# Variants of an antibody Fv against a bacterial HPr domain-containing protein

Target, a bacterial HPr domain-containing protein: MVIIRSFEITNRLGIHARVAAKLVETANRFKAEVSLEKDGVEVNGRSILSILALYCPQGSRLTICTEGVDAQEAMAALASLIAEKFGET

Starting Fv, with VH and VL each numbered sequentially: VH: QVQLVQSGAEVKKPGASVKVSCKASGYTFTKFNIHWVRQAPGQGLEWIGYISPKRDKTYYNQKFKNRVTMTRDTSTSTAYMELSRLRSEDTAVYYCARHYYPEDRSVNALDIWGQGTTLTVSS VL: DIQMTQSPSSLSASVGDRVTITCKASQSIIYDDTNSLNWYQQKPGKAPKLLIYAADTLQSGVPSRFSGSGSGTDFTLTISPVQAEDFATYYCQQMLGYPFTFGAGTKLELK

A model of the two together, with the target as the first chain:
Amino acid sequence: MVIIRSFEITNRLGIHARVAAKLVETANRFKAEVSLEKDGVEVNGRSILSILALYCPQGSRLTICTEGVDAQEAMAALASLIAEKFGET
Amino acid sequence: QVQLVQSGAEVKKPGASVKVSCKASGYTFTKFNIHWVRQAPGQGLEWIGYISPKRDKTYYNQKFKNRVTMTRDTSTSTAYMELSRLRSEDTAVYYCARHYYPEDRSVNALDIWGQGTTLTVSS
Amino acid sequence: DIQMTQSPSSLSASVGDRVTITCKASQSIIYDDTNSLNWYQQKPGKAPKLLIYAADTLQSGVPSRFSGSGSGTDFTLTISPVQAEDFATYYCQQMLGYPFTFGAGTKLELK
């Protein structure tokens, strides 16, 4: 199954290196394929450099796609991380 | 016009292999997964698996995992399914189908189907 | 595996009738308030055609006489009024859990 959800990035600094590392660490807990998309550009959700190249300041709309046997669990974890503003203000 | 066009009918003996092609047109091939579904004569539909053309990643029904290989050629917008060690029970029509999923909902459906490829496996 | 049970296996109807076909999943097929249930129509010698996805959403180009309802495990396809071109076999399908599974089909025949 393919799960697709869109999120607003609400932390002050947006997706910078520490946030990208948290996204990758979270994705790596699961077998599901994880991709991130913004403005028609899709990147590997397990690559810090690819996530940084996406460029997501505060207010960006980020779409996450998870696919595989644990896609639901992967999406829930990534959604939680975003909802908690990556532990930032 | 969005369509999937499959290769022609095949007749095979038990123990042989078959490779069916599915050529996509009218859309960006790498944006959507391609499923394979079969239908034995007078029977219902059975899901075989799918391939993500962008990632070259496959998901197989466990029933077929040791006998099926799904591949694709992005330069020709074509998906392939190979089934090996054929048995008479593999006699069926084989369909490819496009995996539809809208951007902001977790919706999964097979919205465009190929015309089907008839495989007959007989001694 | 998630098993899909359709009933009836066949039924007869006249043009103008209201027809109801049911599909039952062996477990809930909801994710994030979306039912992962599809309905397909298949005519003899033809590929299946998507009618309804997400249990209740009509595919583009499908007549409004087709409707879907239900949630969780119990789903219904309704055709009202039945037209001559609607005599076919109908399949439900879940796409929540691997392997993706179809119901056995319901053949709608002209009375």
């Amino acid at each position: 199954m393919v799960i697709i959800r869109s999120f607003e990035i609400t932390n002050r600094l947006g997706i910078h290196a520490r946030v990208a590392a948290k996204l990758v660490e979270t994705a790596n807990r699961f077998k599901a394929e994880v991709s991130l998309e913004k403005d028609g550009v899709e990147v590997n959700g397990r690559s810090i450099l690819s996530i940084l190249a996406l460029y997501c300041p505060q207010g960006s709309r980020l779409t996450i796609c998870t696919e595989g046997v644990d896609a639901q669990e992967a999406m829930a974890a990534l959604a939680s991380l975003i909802a908690e503003k990556f532990g930032e203000t | 016009q969005v369509q999937l066009v499959q290769s022609g009918a095949e007749v095979k003996k038990p123990g042989a292999s078959v490779k069916v092609s599915c050529k996509a047109s009218g859309y960006t091939f790498t944006k959507f997964n391609i499923h394979w579904v079969r239908q034995a004569p007078g029977q219902g539909l059975e899901w075989i698996g799918y391939i993500s053309p962008k990632r070259d990643k496959t998901y197989y029904n466990q029933k077929f995992k040791n006998r099926v290989t799904m591949t694709r050629d992005t330069s020709t917008s074509t998906a392939y399914m190979e089934l090996s060690r054929l048995r008479s029970e593999d006699t069926a029509v084989y369909y490819c189908a496009r995996h539809y999923y809208p951007e902001d909902r977790s919706v999964n459906a097979l919205d465009i189907w190929g015309q089907g490829t008839t495989l007959t496996v007989s001694s | 595996d998630i098993q899909m049970t359709q009933s009836p296996s066949s039924l007869s109807a006249s043009v103008g009738d209201r027809v109801t076909i049911t599909c039952k999943a062996s477990q809930s097929i909801i994710y994030d308030d979306t039912n992962s249930l599809n309905w397909y129509q298949q005519k003899p010698g033809k590929a299946p055609k998507l009618l309804i996805y997400a249990a209740d959403t009509l595919q583009s180009g499908v007549p409004s006489r087709f409707s879907g309802s239900g949630s969780g495990t119990d789903f219904t396809l309704t055709i009202s009024p039945v037209q001559a071109e609607d005599f076919a076999t109908y399949y439900c399908q879940q796409m929540l859990g691997y392997p993706f599974t179809f119901g056995a089909g319901t053949k709608l025949e002209l009375k």

All structures and effects on binding described here are computed, and none has been tested by experiment.

(1) The first mutant has phenylalanine in place of VH Tyr59, which rests against target Glu67, and valine in place of VH Ser106, which hydrogen-bonds to the backbone of target Ile4. It comes out behind the starting design in the prediction. No reliable pose emerges. Each mutation removes a hydroxyl, so lost hydrogen bonding may contribute.

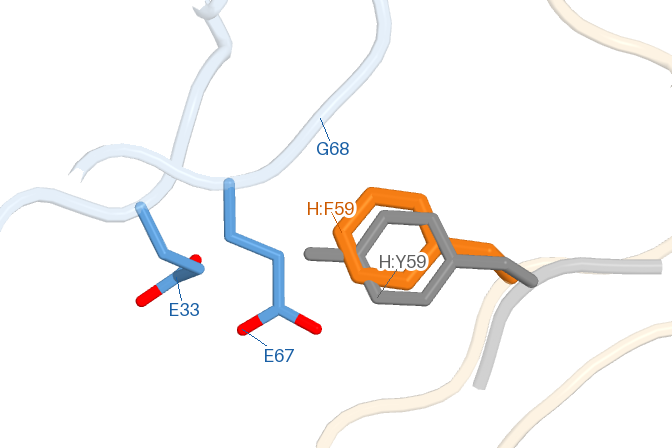
Phenylalanine (new, orange) in place of VH Tyr59 (old, gray), with target Glu33, Glu67 and Gly68 (blue). Each close-up shows one of several predicted models, with close polar atoms joined by dashes; the text follows the consensus of the predictions, so the two can differ.

(2) Tyrosine in place of VH Phe32, which has no steady target contact, accompanies aspartate in place of VL Tyr98, which hydrogen-bonds to the target Met1 backbone and lies against Met1, Gly68 and Val69. The calculation strongly disfavors this mutant relative to the start. Its placement is uncertain, but a small charged side chain probably cannot replace the ring's packing.

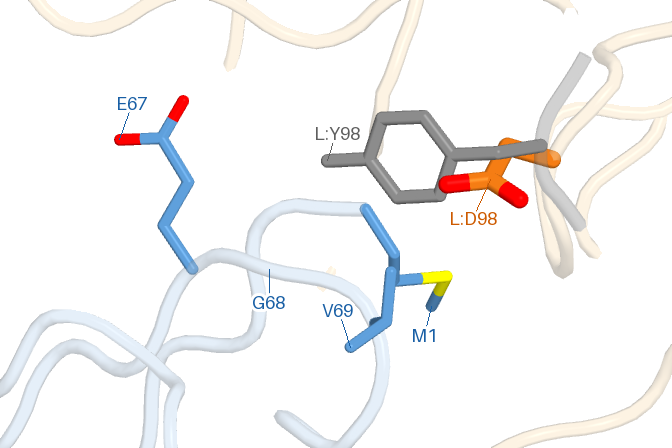
Aspartate in place of VL Tyr98, with target Met1, Glu67, Gly68 and Val69.

(3) This mutant has arginine in place of VH Glu103, which grazes target Ile4 and Ser6, and tyrosine in place of VL Leu96, which contacts target Met1. It is expected to be a stronger binder and becomes the best design so far. VH Arg103 forms a salt bridge with target Glu37, while VL Tyr96 keeps the Met1 contact and hydrogen-bonds to target Gln72. Either gain may offset the loss of a salt bridge between VH Arg55 and target Glu42.

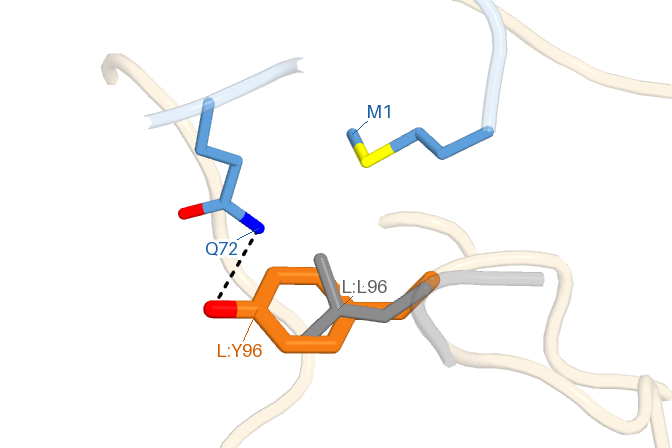
Tyrosine in place of VL Leu96, with target Met1 and Gln72.

(4) Mutant 3 receives threonine in place of VH Tyr59 and isoleucine in place of VH Asn108. The old residues lie against target Glu67 and Val2, respectively, each hydrogen-bonding to its partner's backbone. The result is much less likely to bind, by the model, and has no dependable pose. Isoleucine has no polar side-chain group, and threonine may be too short to reach.

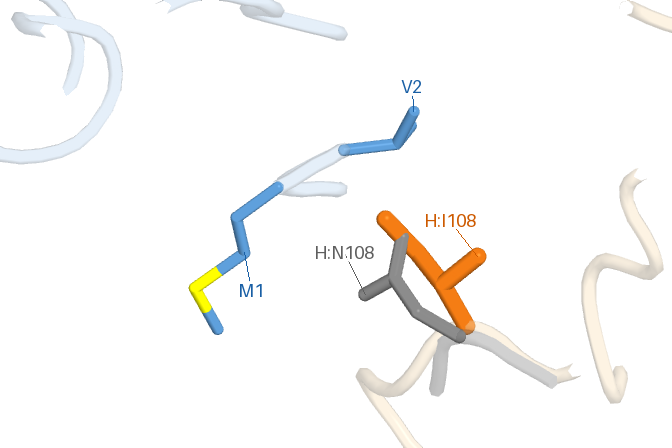
Isoleucine in place of VH Asn108, laid onto the earlier design's pose, with target Met1 and Val2.

(5) The only mutation is glutamate in place of VL Tyr98, the residue covering target Met1, Gly68 and Val69. The mutant falls far behind mutant 3 in the prediction. Although its contacts are unresolved, the loss belongs to this one position, suggesting that a carboxylate is a poor substitute for tyrosine on this largely nonpolar patch.

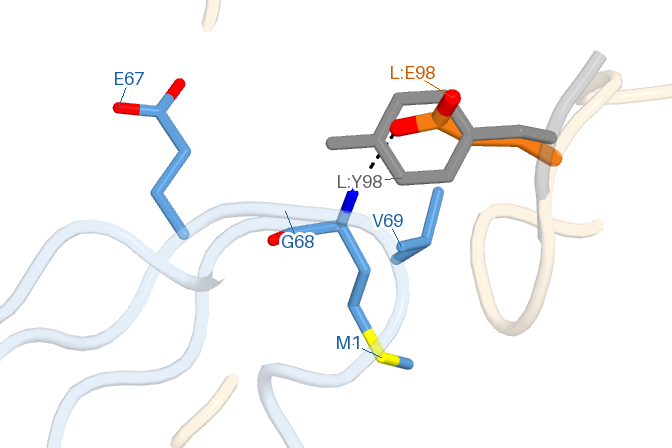
Glutamate in place of VL Tyr98, with target Met1, Glu67, Gly68 and Val69.

(6) Tyrosine in place of VH His99, which contacts target Val2, is paired with isoleucine in place of VL Tyr98, the partner of target Met1, Gly68 and Val69. A much weaker binder than mutant 3 is expected, and the model settles on no pose. Hydrophobicity alone may be insufficient at VL 98, although the larger ring at VH 99 could also be responsible.

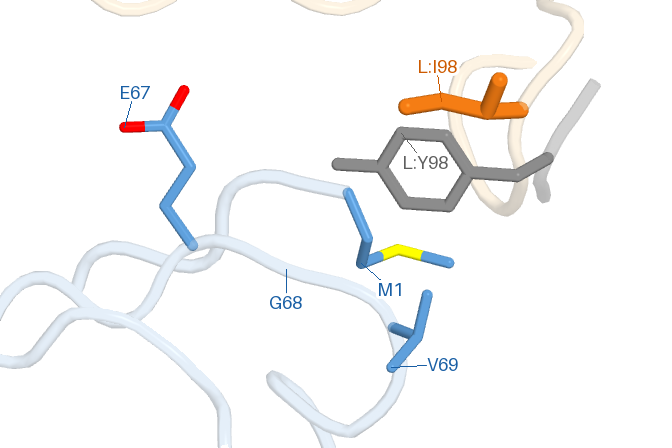
Isoleucine in place of VL Tyr98, with target Met1, Glu67, Gly68 and Val69.

(7) This mutant has asparagine in place of VH Ser106 and tryptophan in place of VL Tyr98, residues that hydrogen-bond to the target backbone at Ile4 and Met1, respectively. It is strongly disfavored against mutant 3 by the calculation and cannot be placed reliably. Tryptophan is aromatic but bulkier and lacks the hydroxyl, so the site may need tyrosine specifically, though the VH mutation confounds that reading.

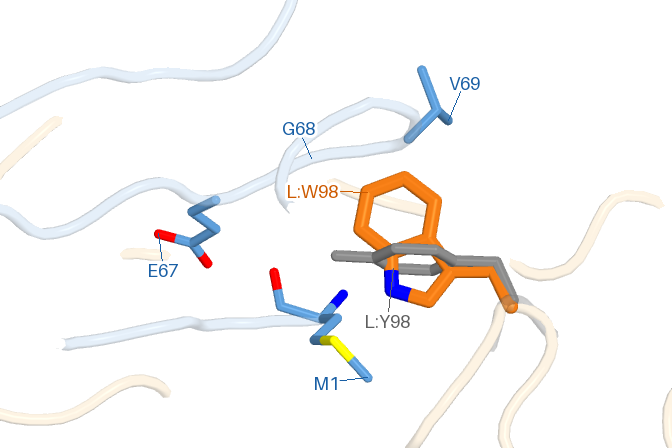
Tryptophan in place of VL Tyr98, with target Met1, Glu67, Gly68 and Val69.

(8) Valine stands in place of VH Asn108, which contacts target Val2 and bonds to its backbone, and leucine in place of VL Tyr31, which spans target Met1, Ile3 and Gln72. The prediction puts this mutant far behind mutant 3, without a trustworthy pose. As in mutant 4, a branched nonpolar side chain at VH 108 cannot supply the hydrogen bond; losing the VL ring may add to the cost.

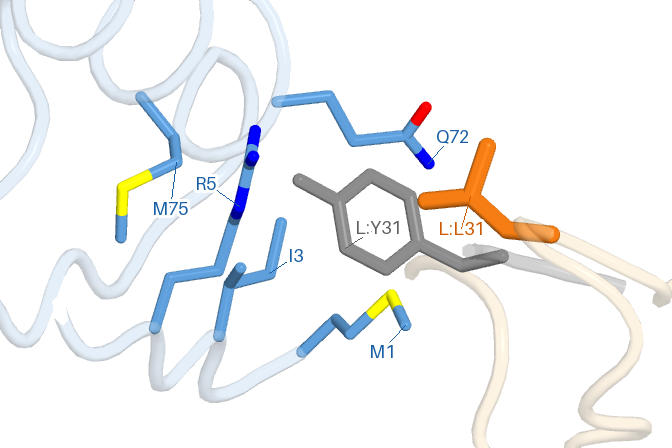
Leucine in place of VL Tyr31, laid onto the earlier design's pose, with target Met1, Ile3 and Gln72.

(9) The mutations are phenylalanine in place of VH Ser106, which bonds to the target Ile4 backbone, and threonine in place of VL Tyr31, which lies on target Met1, Ile3 and Gln72. By the model, binding is much less likely than for mutant 3. The geometry is undetermined, but phenylalanine might crowd the target strand, and threonine offers less packing surface than tyrosine.

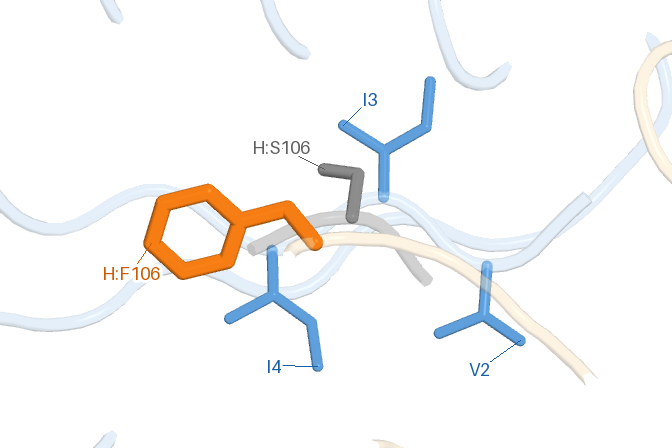
Phenylalanine in place of VH Ser106, laid onto the earlier design's pose, with target Val2, Ile3 and Ile4.

(10) Isoleucine is put in place of VL Ser36, which makes no consistent target contact. The calculation favors this mutant over mutant 3, making it the best design so far. VL Ile36 packs against target Met1, which also gains contact with VH Asn108 and loses its packing with VL Tyr98. The larger nonpolar side chain probably helps enclose the methionine.

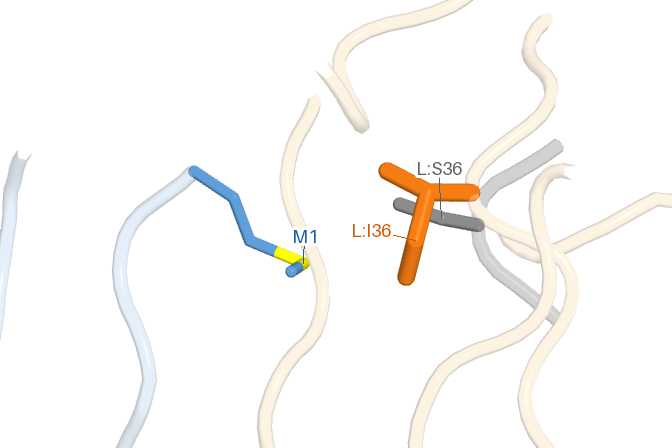
Isoleucine in place of VL Ser36, with target Met1.

(11) Mutant 10 receives lysine in place of VH Arg103, which now only brushes target Ile4 and Thr63, and threonine in place of VH Ser106, which bonds to the Ile4 backbone. The pair comes out ahead in the prediction and is carried forward. VH Lys103 forms a salt bridge with target Glu42. VH Thr106 keeps the hydrogen bond and adds packing against target Met1 and Ile3, and VL Phe100 regains contact with Met1. The charge pair, threonine's extra methyl group or both may explain the gain.

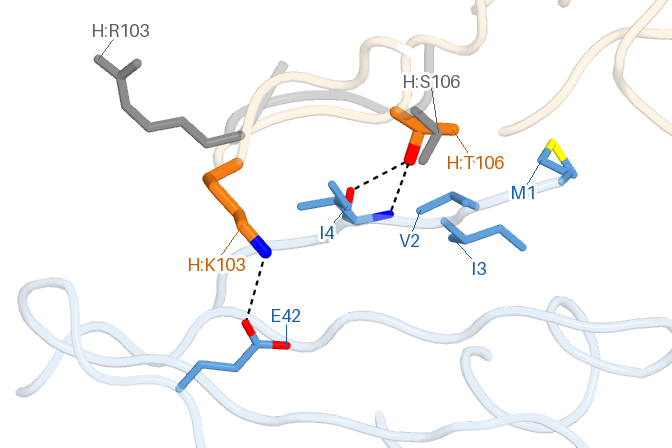
Threonine in place of VH Ser106 and lysine in place of VH Arg103, with target Met1, Ile3, Ile4 and Glu42.

(12) Leucine in place of VH His99, now in marginal contact with target Val2, accompanies tyrosine in place of VH Thr106, which meets target Met1, Ile3 and the Ile4 backbone. This is expected to be a weaker binder than mutant 11. VH Leu99 rests on Val2, and VH Tyr106 contacts target Ile3 and Arg5, hydrogen-bonding to the latter. VL Tyr96 gains a backbone hydrogen bond with target Gln72. These gains apparently do not repay the lost Ile4 bond and the loss of Met1 packing at VH 106, VL Tyr96 and VL Phe100.

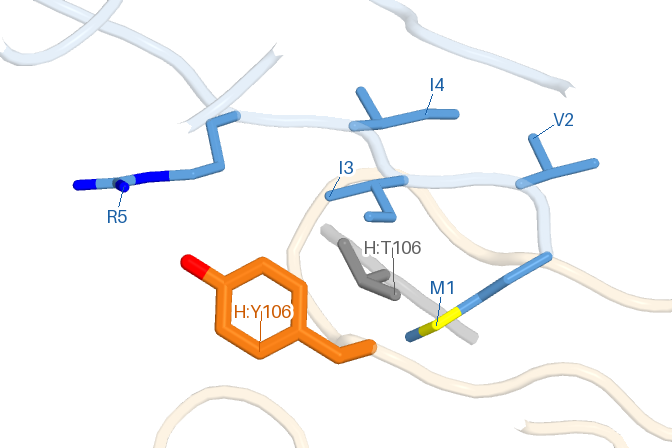
Tyrosine in place of VH Thr106, with target Met1 through Arg5.

(13) This mutant has isoleucine in place of VH Lys103, the salt-bridge partner of target Glu42, and serine in place of VH Thr106, which touches target Met1, Ile3 and Ile4. It is disfavored by the calculation relative to mutant 11. VH Ile103 lies against target Glu37 but cannot pair with its charge, while VH Ser106 keeps the Ile3 contact and Ile4 bond but loses Met1. Either the missing salt bridge or the reduced packing could account for the result.

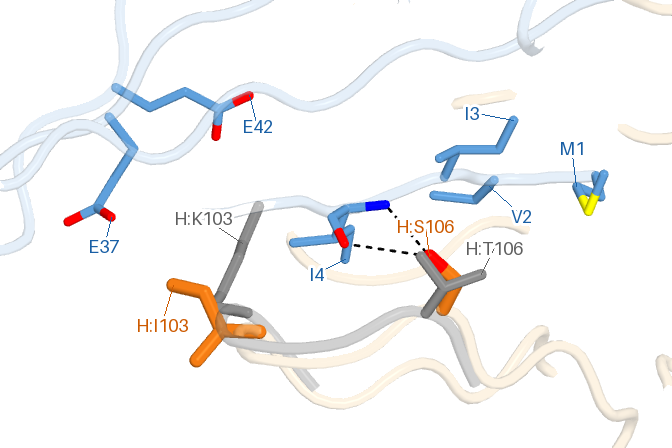
Serine in place of VH Thr106 and isoleucine in place of VH Lys103, with target Met1 through Ile4, Glu37 and Glu42.

(14) Two residues that contact target Met1 change, with tyrosine in place of VL Ile36 and glycine in place of VL Phe100. The model makes this mutant far less likely to bind than mutant 11 and gives no clear pose. Added bulk on one side of the methionine and a cavity on another may spoil its fit.

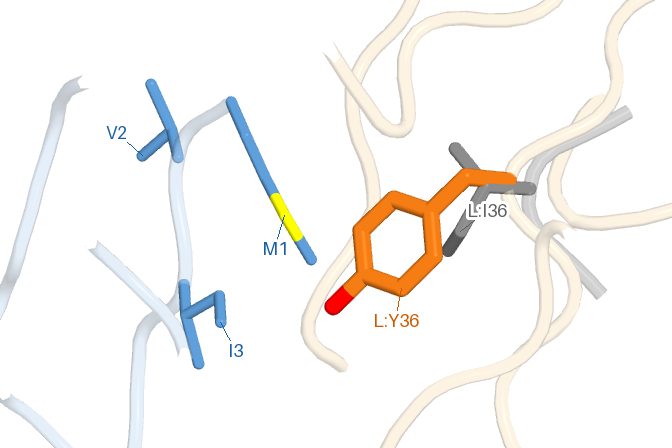
Tyrosine in place of VL Ile36, with target Met1, Val2 and Ile3.

(15) The single mutation is arginine in place of VH Tyr59, which lies over target Glu67 and Gly68 and bonds to the Glu67 backbone. It comes out behind mutant 11 in the prediction. VH Arg59 only skims target Gly68 and Val69 and forms no salt bridge despite the nearby glutamates. Tyrosine's ring and hydroxyl seem to suit this position better than a positive charge does.

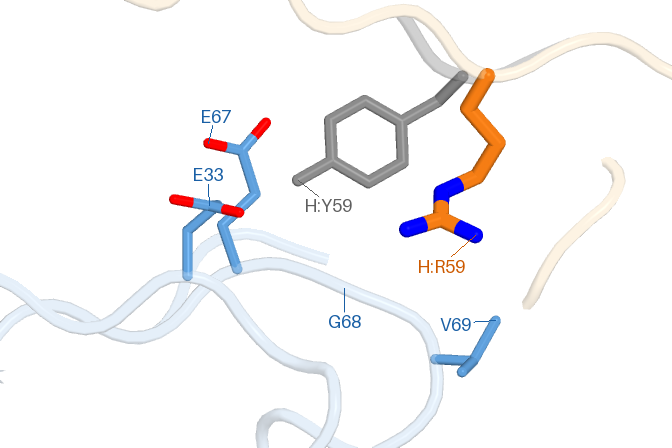
Arginine in place of VH Tyr59, with target Glu33, Glu67, Gly68 and Val69.

(16) Isoleucine in place of VH Tyr59, which contacts target Glu67 and Gly68, is combined with histidine in place of VL Tyr31, which contacts target Met1, Ile3 and Gln72. The mutant is expected to be a much weaker binder than mutant 11. VH Ile59 lies on target Gly68 and Val69 without the Glu67 bond, VL His31 keeps Met1 and Ile3 but misses Gln72, and VL Tyr96 leaves Met1. These losses appear to outweigh a new salt bridge from VL Asp32 to target Arg5 and a bond between the backbones of VH Thr106 and target Ile4.

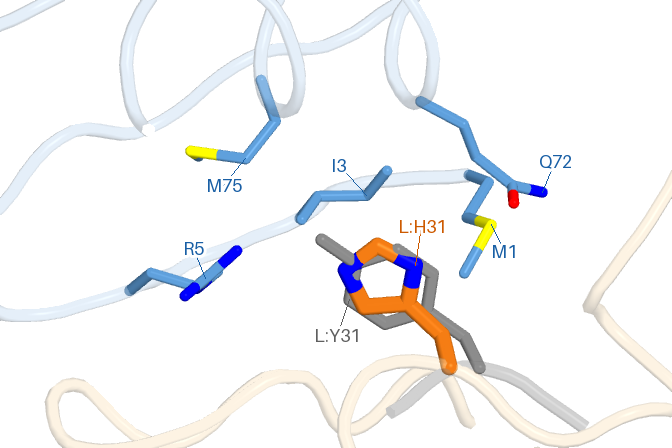
Histidine in place of VL Tyr31, with target Met1, Ile3, Arg5 and Gln72.

(17) This mutant has asparagine in place of VH Ser52, which has no steady target contact, and glutamate in place of VH Pro102, which grazes target Ile4. The calculation favors it over mutant 11, and both mutations are kept. VH Asn52 hydrogen-bonds to target Glu67, while VH Glu102 still only grazes Ile4. VH Lys103 gains packing against target Ile4 and Thr63, and the VH Asp104 backbone bonds to that of Ile4. Meanwhile VH Arg55 loses its Glu67 salt bridge, and VH Thr106 its Ile3 packing and Ile4 bond. The benefit may come from asparagine's longer reach or from CDR-H3 rearranging without the proline.

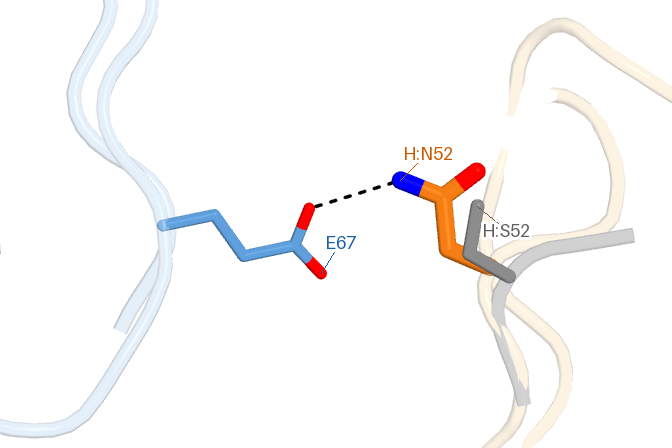
Asparagine in place of VH Ser52, with target Glu67.

Mutant 17 is the best design overall, far ahead of the start in the prediction and with a confidently modeled interface. It differs from the start by VH Asn52, Glu102, Lys103 and Thr106, and VL Ile36 and Tyr96.

Final Fv: VH: QVQLVQSGAEVKKPGASVKVSCKASGYTFTKFNIHWVRQAPGQGLEWIGYINPKRDKTYYNQKFKNRVTMTRDTSTSTAYMELSRLRSEDTAVYYCARHYYEKDRTVNALDIWGQGTTLTVSS VL: DIQMTQSPSSLSASVGDRVTITCKASQSIIYDDTNILNWYQQKPGKAPKLLIYAADTLQSGVPSRFSGSGSGTDFTLTISPVQAEDFATYYCQQMYGYPFTFGAGTKLELK

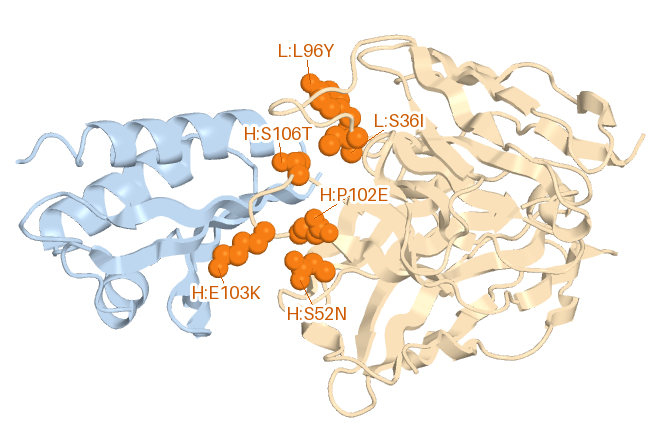
The final complex, with the target pale blue, the Fv pale orange and side chains that differ from the start as orange spheres.

The predictions favor a binder that surrounds target Met1 with aromatic and aliphatic side chains, here VL Tyr31, Ile36 and Tyr96, with both tyrosines also reaching target Gln72. They favor tyrosine at VL 98, where it bonds to the target backbone and covers Gly68 and Val69. Along the target's first strand, VH Tyr101 supplies packing, while VH Asn108 and Asp104 supply hydrogen bonds to the backbone. Lysine at VH 103 and threonine at VH 106 are favored as a pair, although their contacts shift with the loop.

On the target's acidic surface, the favored design offers hydrogen-bond donors to Glu67 (VH Asn33, Tyr50 and Asn52), lays VH Tyr59 against it, and meets Glu33 and Glu42 with basic residues (VH Lys54, Arg55 and Lys57). The clearest things to avoid, each tested alone, are glutamate at VL 98 and arginine at VH 59. On the less direct evidence of paired mutations, the predictions also disfavor other replacements of those two tyrosines, smaller residues at VL 31, branched nonpolar residues at VH 108, aromatic rings at VH 106 and changes that loosen the packing around target Met1.